Round by round: substitutions in a nanobody against maltodextrin glucosidase

The target is maltodextrin glucosidase from Vibrio, in a sequence that may be only one domain of it; the binder is a nanobody of 113 residues, and both chains are numbered sequentially as shown.

Target sequence: MPFLFHPQSEDGLSFDGTHLTVTLHIEPIQDISKVVLRHEPDNEQFFVEMSQLEDKGRLQTWQARFPINQDRDVTHYVFKVQTTTAQYWLDARGVTNRIPPKEYHFKFNAEHRPADWVQSQVFYQSS
Starting binder, the first template: EVQLVESGGGVVQPGGSLRLSCVASRIGYNLDYMAWYRQTPGNQRDWLATIFPDDITYYADSVKGRFTVSRDNAKNTVYLQMNSLRPEDTALYYCRDYRRNYWGQGTLVTVSS

Predicted starting complex, target first:
Amino acid sequence: MPFLFHPQSEDGLSFDGTHLTVTLHIEPIQDISKVVLRHEPDNEQFFVEMSQLEDKGRLQTWQARFPINQDRDVTHYVFKVQTTTAQYWLDARGVTNRIPPKEYHFKFNAEHRPADWVQSQVFYQSS
Amino acid sequence: EVQLVESGGGVVQPGGSLRLSCVASRIGYNLDYMAWYRQTPGNQRDWLATIFPDDITYYADSVKGRFTVSRDNAKNTVYLQMNSLRPEDTALYYCRDYRRNYWGQGTLVTVSS
Repeated sequence: MPFLFHPQSEDGLSFDGTHLTVTLHIEPIQDISKVVLRHEPDNEQFFVEMSQLEDKGRLQTWQARFPINQDRDVTHYVFKVQTTTAQYWLDARGVTNRIPPKEYHFKFNAEHRPADWVQSQVFYQSS
Repeated sequence: EVQLVESGGGVVQPGGSLRLSCVASRIGYNLDYMAWYRQTPGNQRDWLATIFPDDITYYADSVKGRFTVSRDNAKNTVYLQMNSLRPEDTALYYCRDYRRNYWGQGTLVTVSS
């Protein structure tokens, strides 16, 4: 599994009052064809194509900016990285090759201050 | 198979400091993509800090400025320096290898008067 990382902090998640900006870091992997953010405004799937930023380190940096039109609810989102041979998803648990269930999506709540909102980067059962 | 072993937990007063260690059991183990998490009973594991190649680091907002992650490849060890500890930092602390999705067994930190 490739390394994919979304900082759920000021370094990778910001909100300007109408738009959410999200950052994804990707280790260099074979022939990336598309990097997208998936969210579900109004209960329908919506994909936002991410743009690669200039990054001088070993990790690629990808970003998307999109409007959230939530009345009062939490925005759920996940990332997909598609290569010529495979597709990978990133949810709050980590990288998977299966479509993430909504309970494991990343969450953002615009109605509350980000510092007061409890976020989990990993929703993990003890084994 | 490689094991990750956390240590350095204990009981400390508020405002105190601890340094946690995560040691990989194999010499020359790749520590390029390592993270620290913590868990309280009945709750999910919370991400705290990540260290990448070239010592690029990320921190959760709740610990930024108080915690520092570092790596010593010669000792096969990743560290978490925790300063200005608070009672809400009481938890079981885990290290994680992102690439292999390995977790340690955890080390308990208790912050109390």

Structures and outcomes alike are computed, not measured: each answer reflects how favorably a model rates the interface, and real binding remains untested.

1. In the starting binder, Y58 in CDR2 packs on target F5, P7, D11 and H25, and hydrogen-bonds to H25. Does Y58F reduce binding to the target?
Prediction: No, it increases it, and F58 enters the template. The binder settles into a somewhat different pose, where F58 packs on F5, P7, H25 and K56 of the target. The hydrogen bond is gone, but a purely hydrophobic ring probably suits the greasy F5 and P7 better.

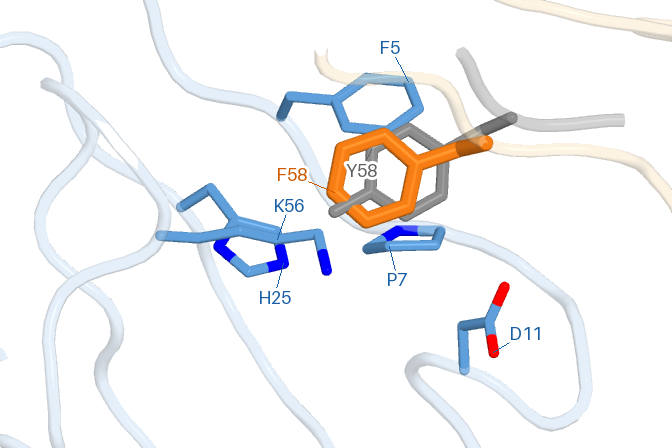
Y58F in close-up, with the old side chain gray, the new one orange and target residues F5, P7, D11, H25 and K56 blue. These views use one predicted model apiece and draw its polar contacts as dashes; a bond that most other predictions lack is treated as absent in the text.

2. Y33 in CDR1 of the binder packs on target F3. With Y33D, does the variant still hold onto the target as well as before?
Prediction: No, it holds on far less well, and the template keeps Y33. The model finds no placement of D33 that it trusts, so there are no new contacts to read. A small, charged side chain is probably a poor partner for the aromatic F3.

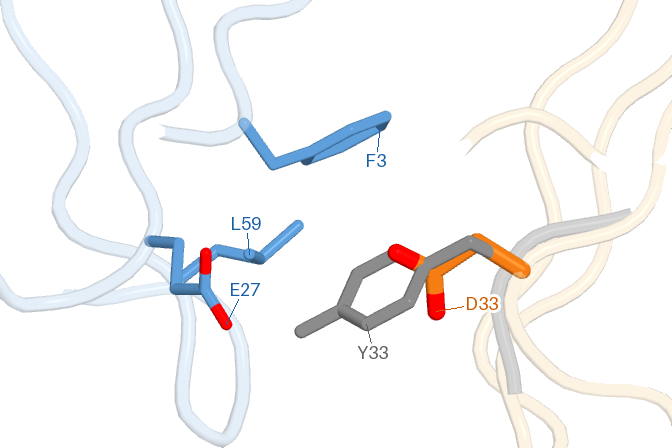
Y33D laid onto the template's pose, near target residues F3, E27 and L59.

3. I56 in CDR2 of the binder packs on K56 and G57 of the target. Will I56K let the binder engage the target more strongly?
Prediction: Yes, more strongly, and the binder's K56 joins the template. The new lysine itself makes only slight contact with target H25. Around it, Y33 gains L59, W47 gains P7 and F52 gains H25, while D54 loses its salt bridge with R58 and F58 loses the target's K56. The gains among the neighbors may outweigh the losses, though the contacts do not settle it.

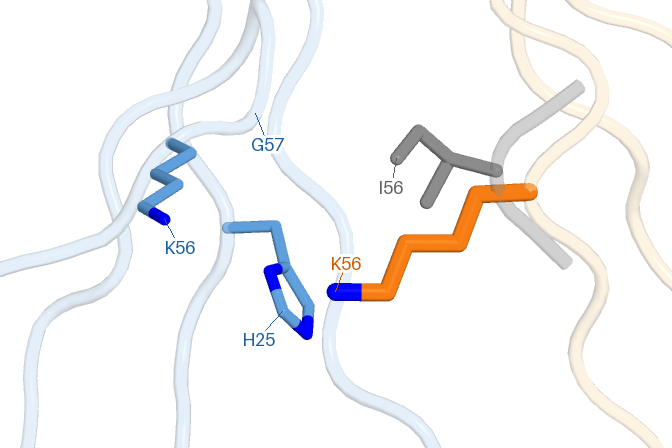
I56K in close-up, with target residues H25, K56 and G57.

4. R96 in CDR3 of the binder hydrogen-bonds to the backbone of target R93. Kindly say what you would expect R96S to do to the strength of binding, if anything.
Prediction: Probably weaken it, and severely; R96 stays in the template. The variant has no placement the model is sure of. Serine is much shorter than arginine and carries no charge, so it probably cannot replace the lost reach.

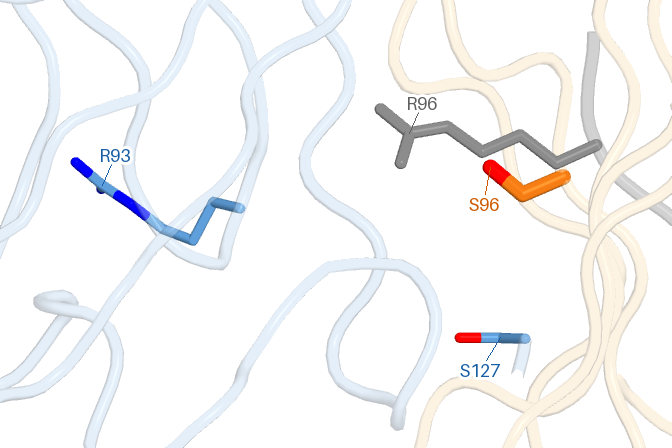
R96S in close-up, with target residues R93 and S127.

5. F52 in CDR2 of the binder now packs on F3, F5, H25 and L59 of the target. Claim: the F52T variant and the template bind the target about equally. True or false?
Prediction: False; the variant binds better, and T52 is carried forward. T52 keeps only a light touch on L59, yet the binder's F58 now packs on L59 as well. The smaller threonine may leave room for F58 there, which would help explain why giving up a large aromatic does no harm.

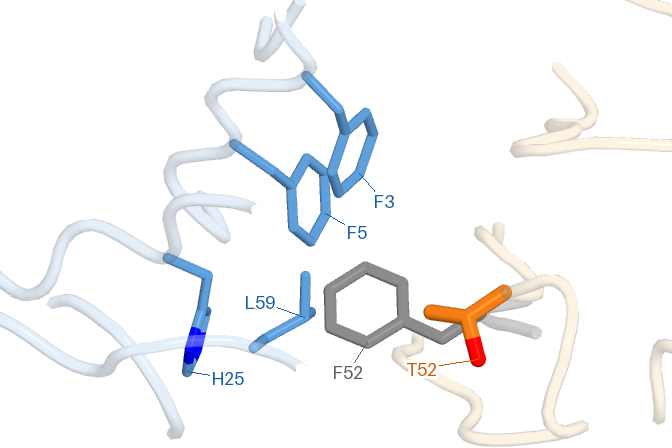
F52T in close-up, with target residues F3, F5, H25 and L59.

6. In the current template, the binder's Y33 packs on F3, E27 and L59 of the target. Does Y33V reduce binding to the target?
Prediction: Yes, it reduces it by a wide margin, so the template is unchanged. The pose shifts, and V33 keeps F3 but loses E27 and L59. The binder's R99 picks up F3, which evidently does not compensate. Valine is probably too small to span all three residues, and it lacks an aromatic ring.

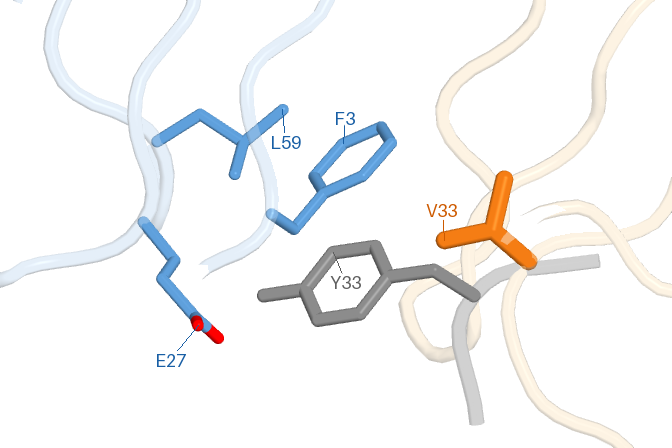
Y33V in close-up, with target residues F3, E27 and L59.

7. The same tyrosine, with the same three target contacts, is exchanged for a larger aliphatic residue. With Y33L, does the variant still hold onto the target as well as before?
Prediction: No, it holds on far less well, and Y33 remains. The model cannot place this variant with any assurance. Leucine is hydrophobic and bulkier than valine, so greasy bulk alone is probably not enough here; the ring seems to matter.

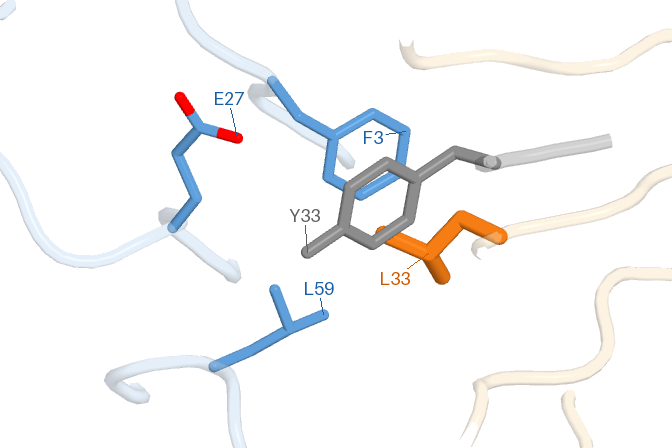
Y33L in close-up, with target residues F3, E27 and L59.

8. D54 in CDR2 of the binder packs on target R58. Will D54G let the binder engage the target more strongly?
Prediction: No, far less strongly, and the template keeps D54. G54 has no lasting contact with the target, although the binder's Y98 gains a hydrogen bond to the backbone of L4. Glycine has no side chain to offer R58, which is the likely cause.

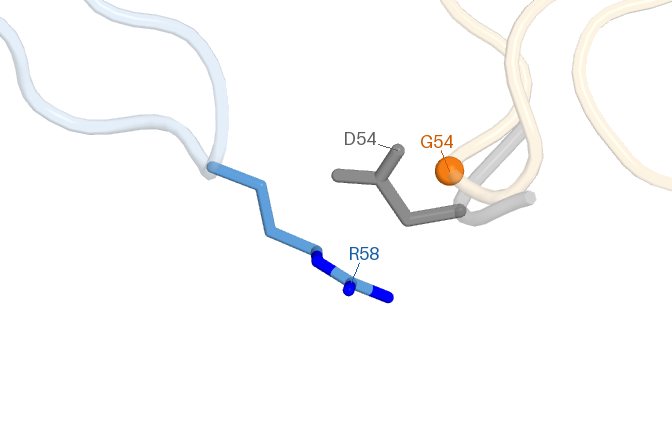
D54G in close-up, with target residue R58.

9. Y98 in CDR3 of the binder packs on F3 and F5 of the target. Kindly say what you would expect Y98I to do to the strength of binding, if anything.
Prediction: Probably weaken it a great deal, so Y98 stays. The pose shifts, and I98 still packs on F3 but no longer on F5. Isoleucine is hydrophobic but not aromatic, and a flat ring is probably the better match for two phenylalanines.

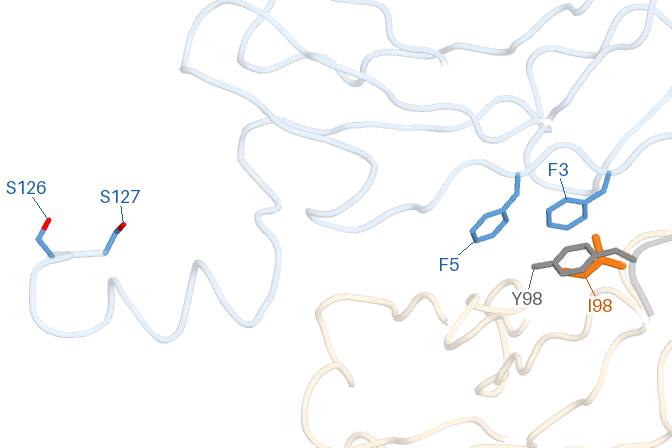
Y98I in close-up, with target residues F3, F5, S126 and S127.

10. Back at position 54, the binder's aspartate packs on target R58. Claim: the D54Q variant and the template bind the target about equally. True or false?
Prediction: True, about equally; with nothing gained, D54 is retained. Q54 also packs on R58. Glutamine is polar but uncharged, so a negative charge seems unnecessary here as long as a side chain reaches the arginine.

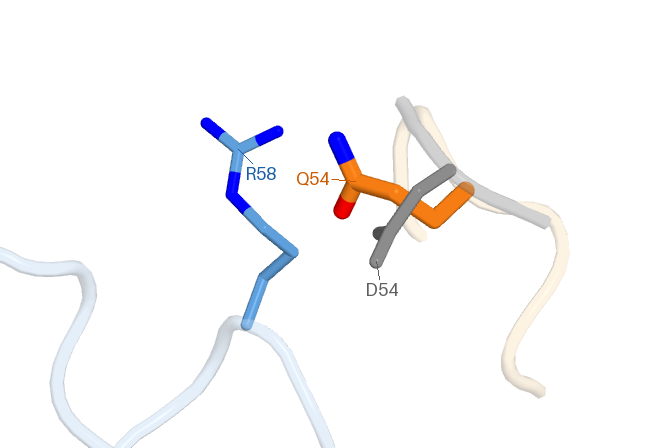
D54Q in close-up, with target residue R58.

11. Y59 in CDR2 of the binder hydrogen-bonds to target S9 through its own backbone, not its side chain. Does Y59F reduce binding to the target?
Prediction: No, binding holds, and the template goes on with Y59. The pose shifts, but F59 makes the same backbone hydrogen bond to S9. The substitution removes only a side-chain hydroxyl, which has no listed contact with the target, so a small effect makes sense.

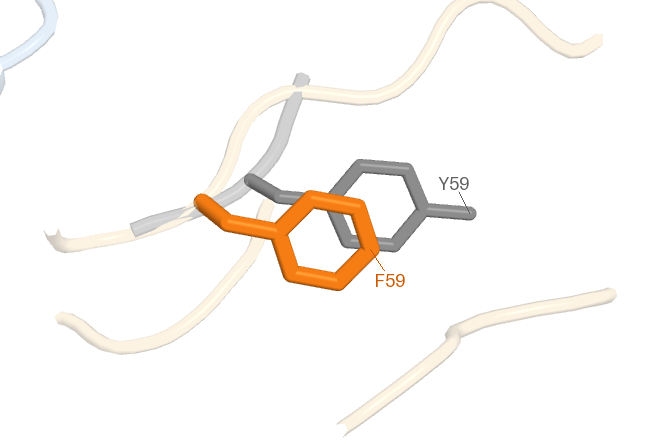
Y59F in close-up, with no target residue close enough to be drawn.

12. The binder's Y98, resting on target F3 and F5, is exchanged for a long, positively charged residue. With Y98R, does the variant still hold onto the target as well as before?
Prediction: No, it holds on far less well, and Y98 is kept. R98 packs on F3 and hydrogen-bonds to the backbone of L4, but F5 is lost, and the binder's F58 loses L59. The new hydrogen bond probably cannot make up for a missing aromatic ring.

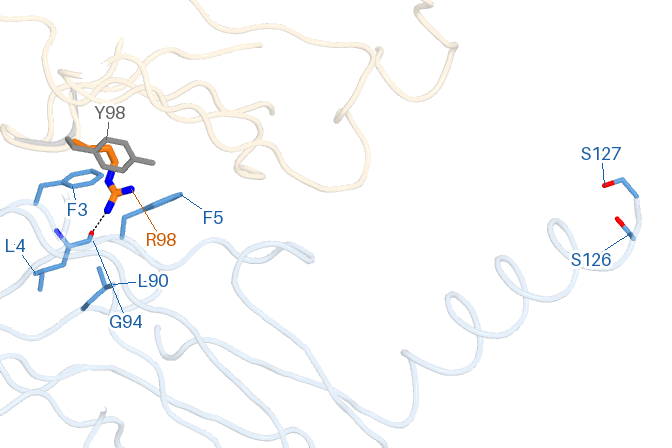
Y98R in close-up, with target residues F3, L4, F5, L90, G94, S126 and S127.

13. The binder's Y33 touches target F3, E27 and L59. Will Y33F, which keeps the ring and drops the hydroxyl, let the binder engage the target more strongly?
Prediction: No, less strongly, though the loss is smaller than with the other replacements tried here; Y33 stays. F33 still packs on F3 and L59 but not on E27, while D54 gains a hydrogen bond to the backbone of R58. The polar hydroxyl probably helps beside the acidic E27.

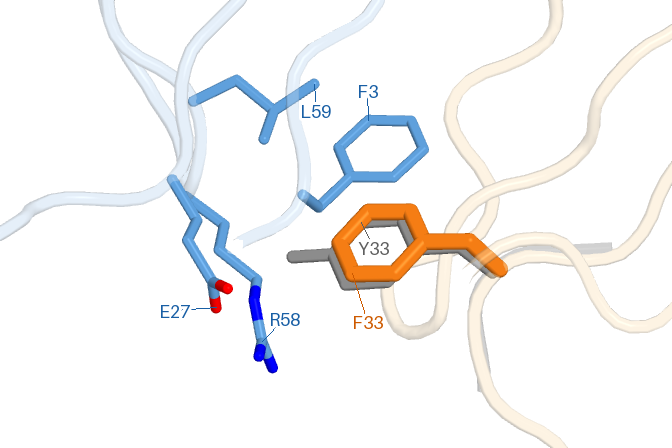
Y33F in close-up, with target residues F3, E27, R58 and L59.

14. F58 of the binder packs on F5, P7, H25 and L59 of the target. Kindly say what you would expect F58Y, which restores the starting residue in the present template, to do to the strength of binding, if anything.
Prediction: Probably weaken it, so F58 is retained. Y58 keeps F5, P7 and H25 but loses L59, and its former hydrogen bond to H25 does not return. The added hydroxyl is probably unwelcome in mostly hydrophobic surroundings.

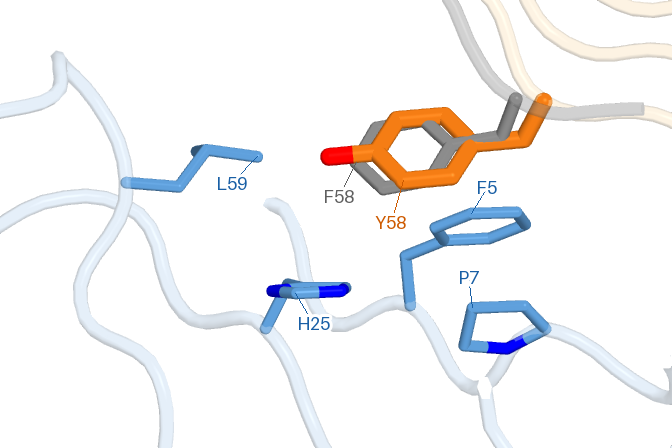
F58Y in close-up, with target residues F5, P7, H25 and L59.

15. The binder's Y98 again packs on target F3 and F5. Claim: the Y98N variant and the template bind the target about equally. True or false?
Prediction: False; the variant binds far worse, and Y98 remains. The pose shifts, and N98 reaches only F3. Elsewhere, D54 loses R58 and F58 loses L59. Asparagine is small and polar, probably a weak substitute for a ring against two phenylalanines.

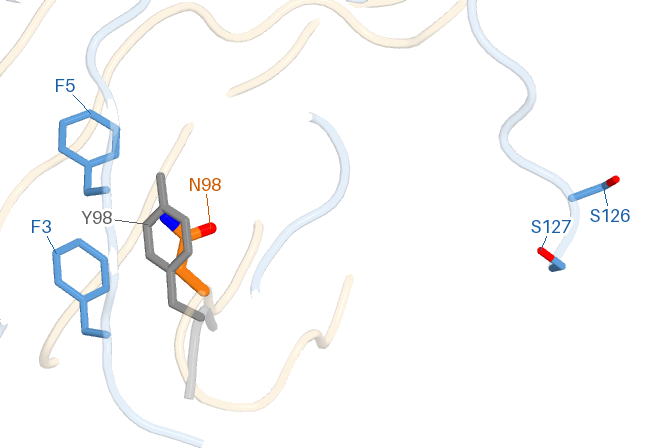
Y98N in close-up, with target residues F3, F5, S126 and S127.

16. The binder's R96 holds its hydrogen bond to the backbone of target R93. Does R96N reduce binding to the target?
Prediction: Yes, it reduces it drastically, and the template keeps R96. The pose shifts, and N96 has no stable contact with the target. Asparagine can form hydrogen bonds, but it is shorter than arginine and uncharged, so it probably falls short.

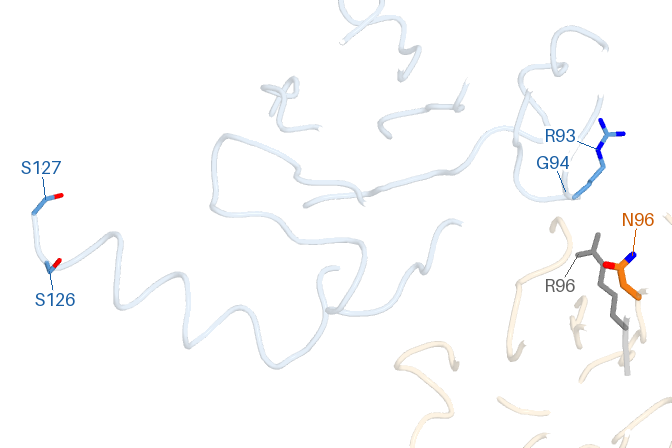
R96N in close-up, with target residues R93, G94, S126 and S127.

17. The binder's D54 packs on target R58, and glutamate would keep the charge on a longer side chain. With D54E, does the variant still hold onto the target as well as before?
Prediction: Yes, just as well, but no better, so D54 stays. E54 packs on R58 and also forms a salt bridge with it. That extra interaction brings no predicted gain, perhaps because contact with R58 is already sufficient.

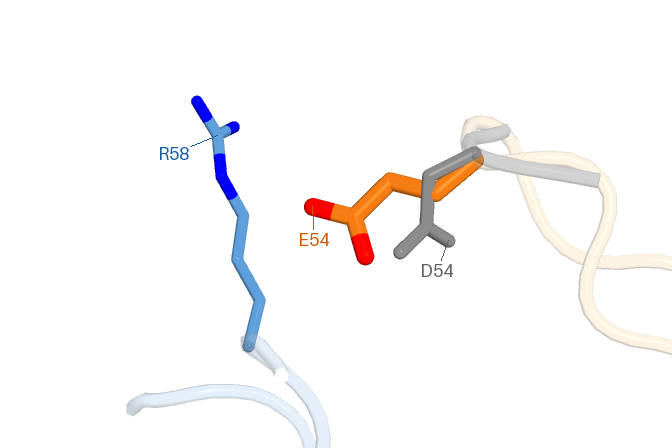
D54E in close-up, with target residue R58.

18. T50 in CDR2 of the binder packs on target F5. Will T50I let the binder engage the target more strongly?
Prediction: No, less strongly, and T50 is kept. I50 packs on both F3 and F5, Y98 gains a hydrogen bond to the backbone of L4, and R99 packs on M1. On paper these are all gains, so the contacts do not explain the loss.

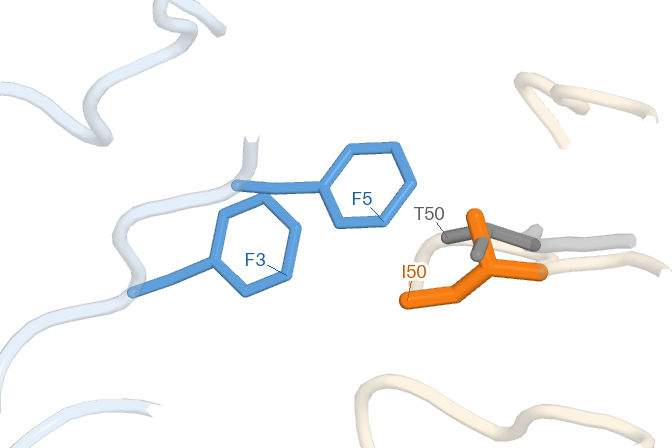
T50I in close-up, with target residues F3 and F5.

The best design overall is therefore the template carrying Y58F + I56K + F52T, predicted to bind far better than the starting binder.

Final binder: EVQLVESGGGVVQPGGSLRLSCVASRIGYNLDYMAWYRQTPGNQRDWLATITPDDKTFYADSVKGRFTVSRDNAKNTVYLQMNSLRPEDTALYYCRDYRRNYWGQGTLVTVSS

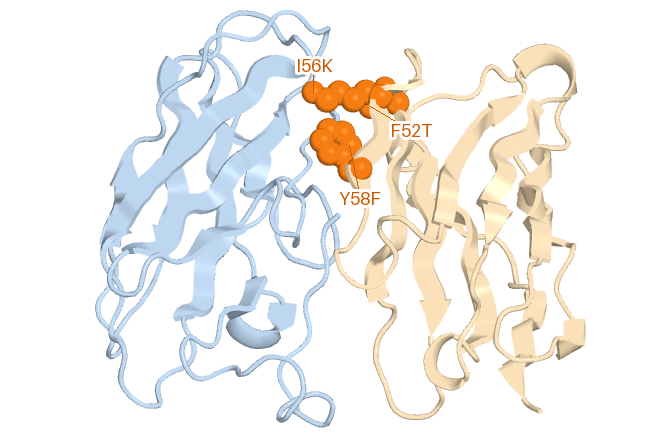
The whole final complex, target pale blue and binder pale orange, with the side chains that differ from the start as orange spheres.

What does this target want from a binder? The predictions favor aromatic side chains against its F3 and F5. Position 33 wants tyrosine: phenylalanine is the mildest loss, while aspartate, valine and leucine fail badly. Position 98 also wants tyrosine, since isoleucine, arginine and asparagine all lose F5 and much of the predicted binding. Position 58 prefers phenylalanine to tyrosine, a preference seen in two different templates.

Position 96 calls for arginine, to reach the backbone of R93; serine and asparagine are too short. Position 54 needs a side chain that meets R58, and aspartate, glutamine and glutamate serve about equally, but glycine does not. Position 59 tolerates the loss of its hydroxyl.

Three lessons rest on a single trial each: threonine over phenylalanine at 52, lysine over isoleucine at 56, and threonine over isoleucine at 50. The salt bridges from the binder's K64 to D11 and from its R99 to E27 are modelled in the final design but were never tested by substitution, so keeping them is a sensible default, not a demonstrated need. Above all, avoid trading the key tyrosines for aliphatic, charged or small polar residues, and do not assume that more contacts mean stronger predicted binding.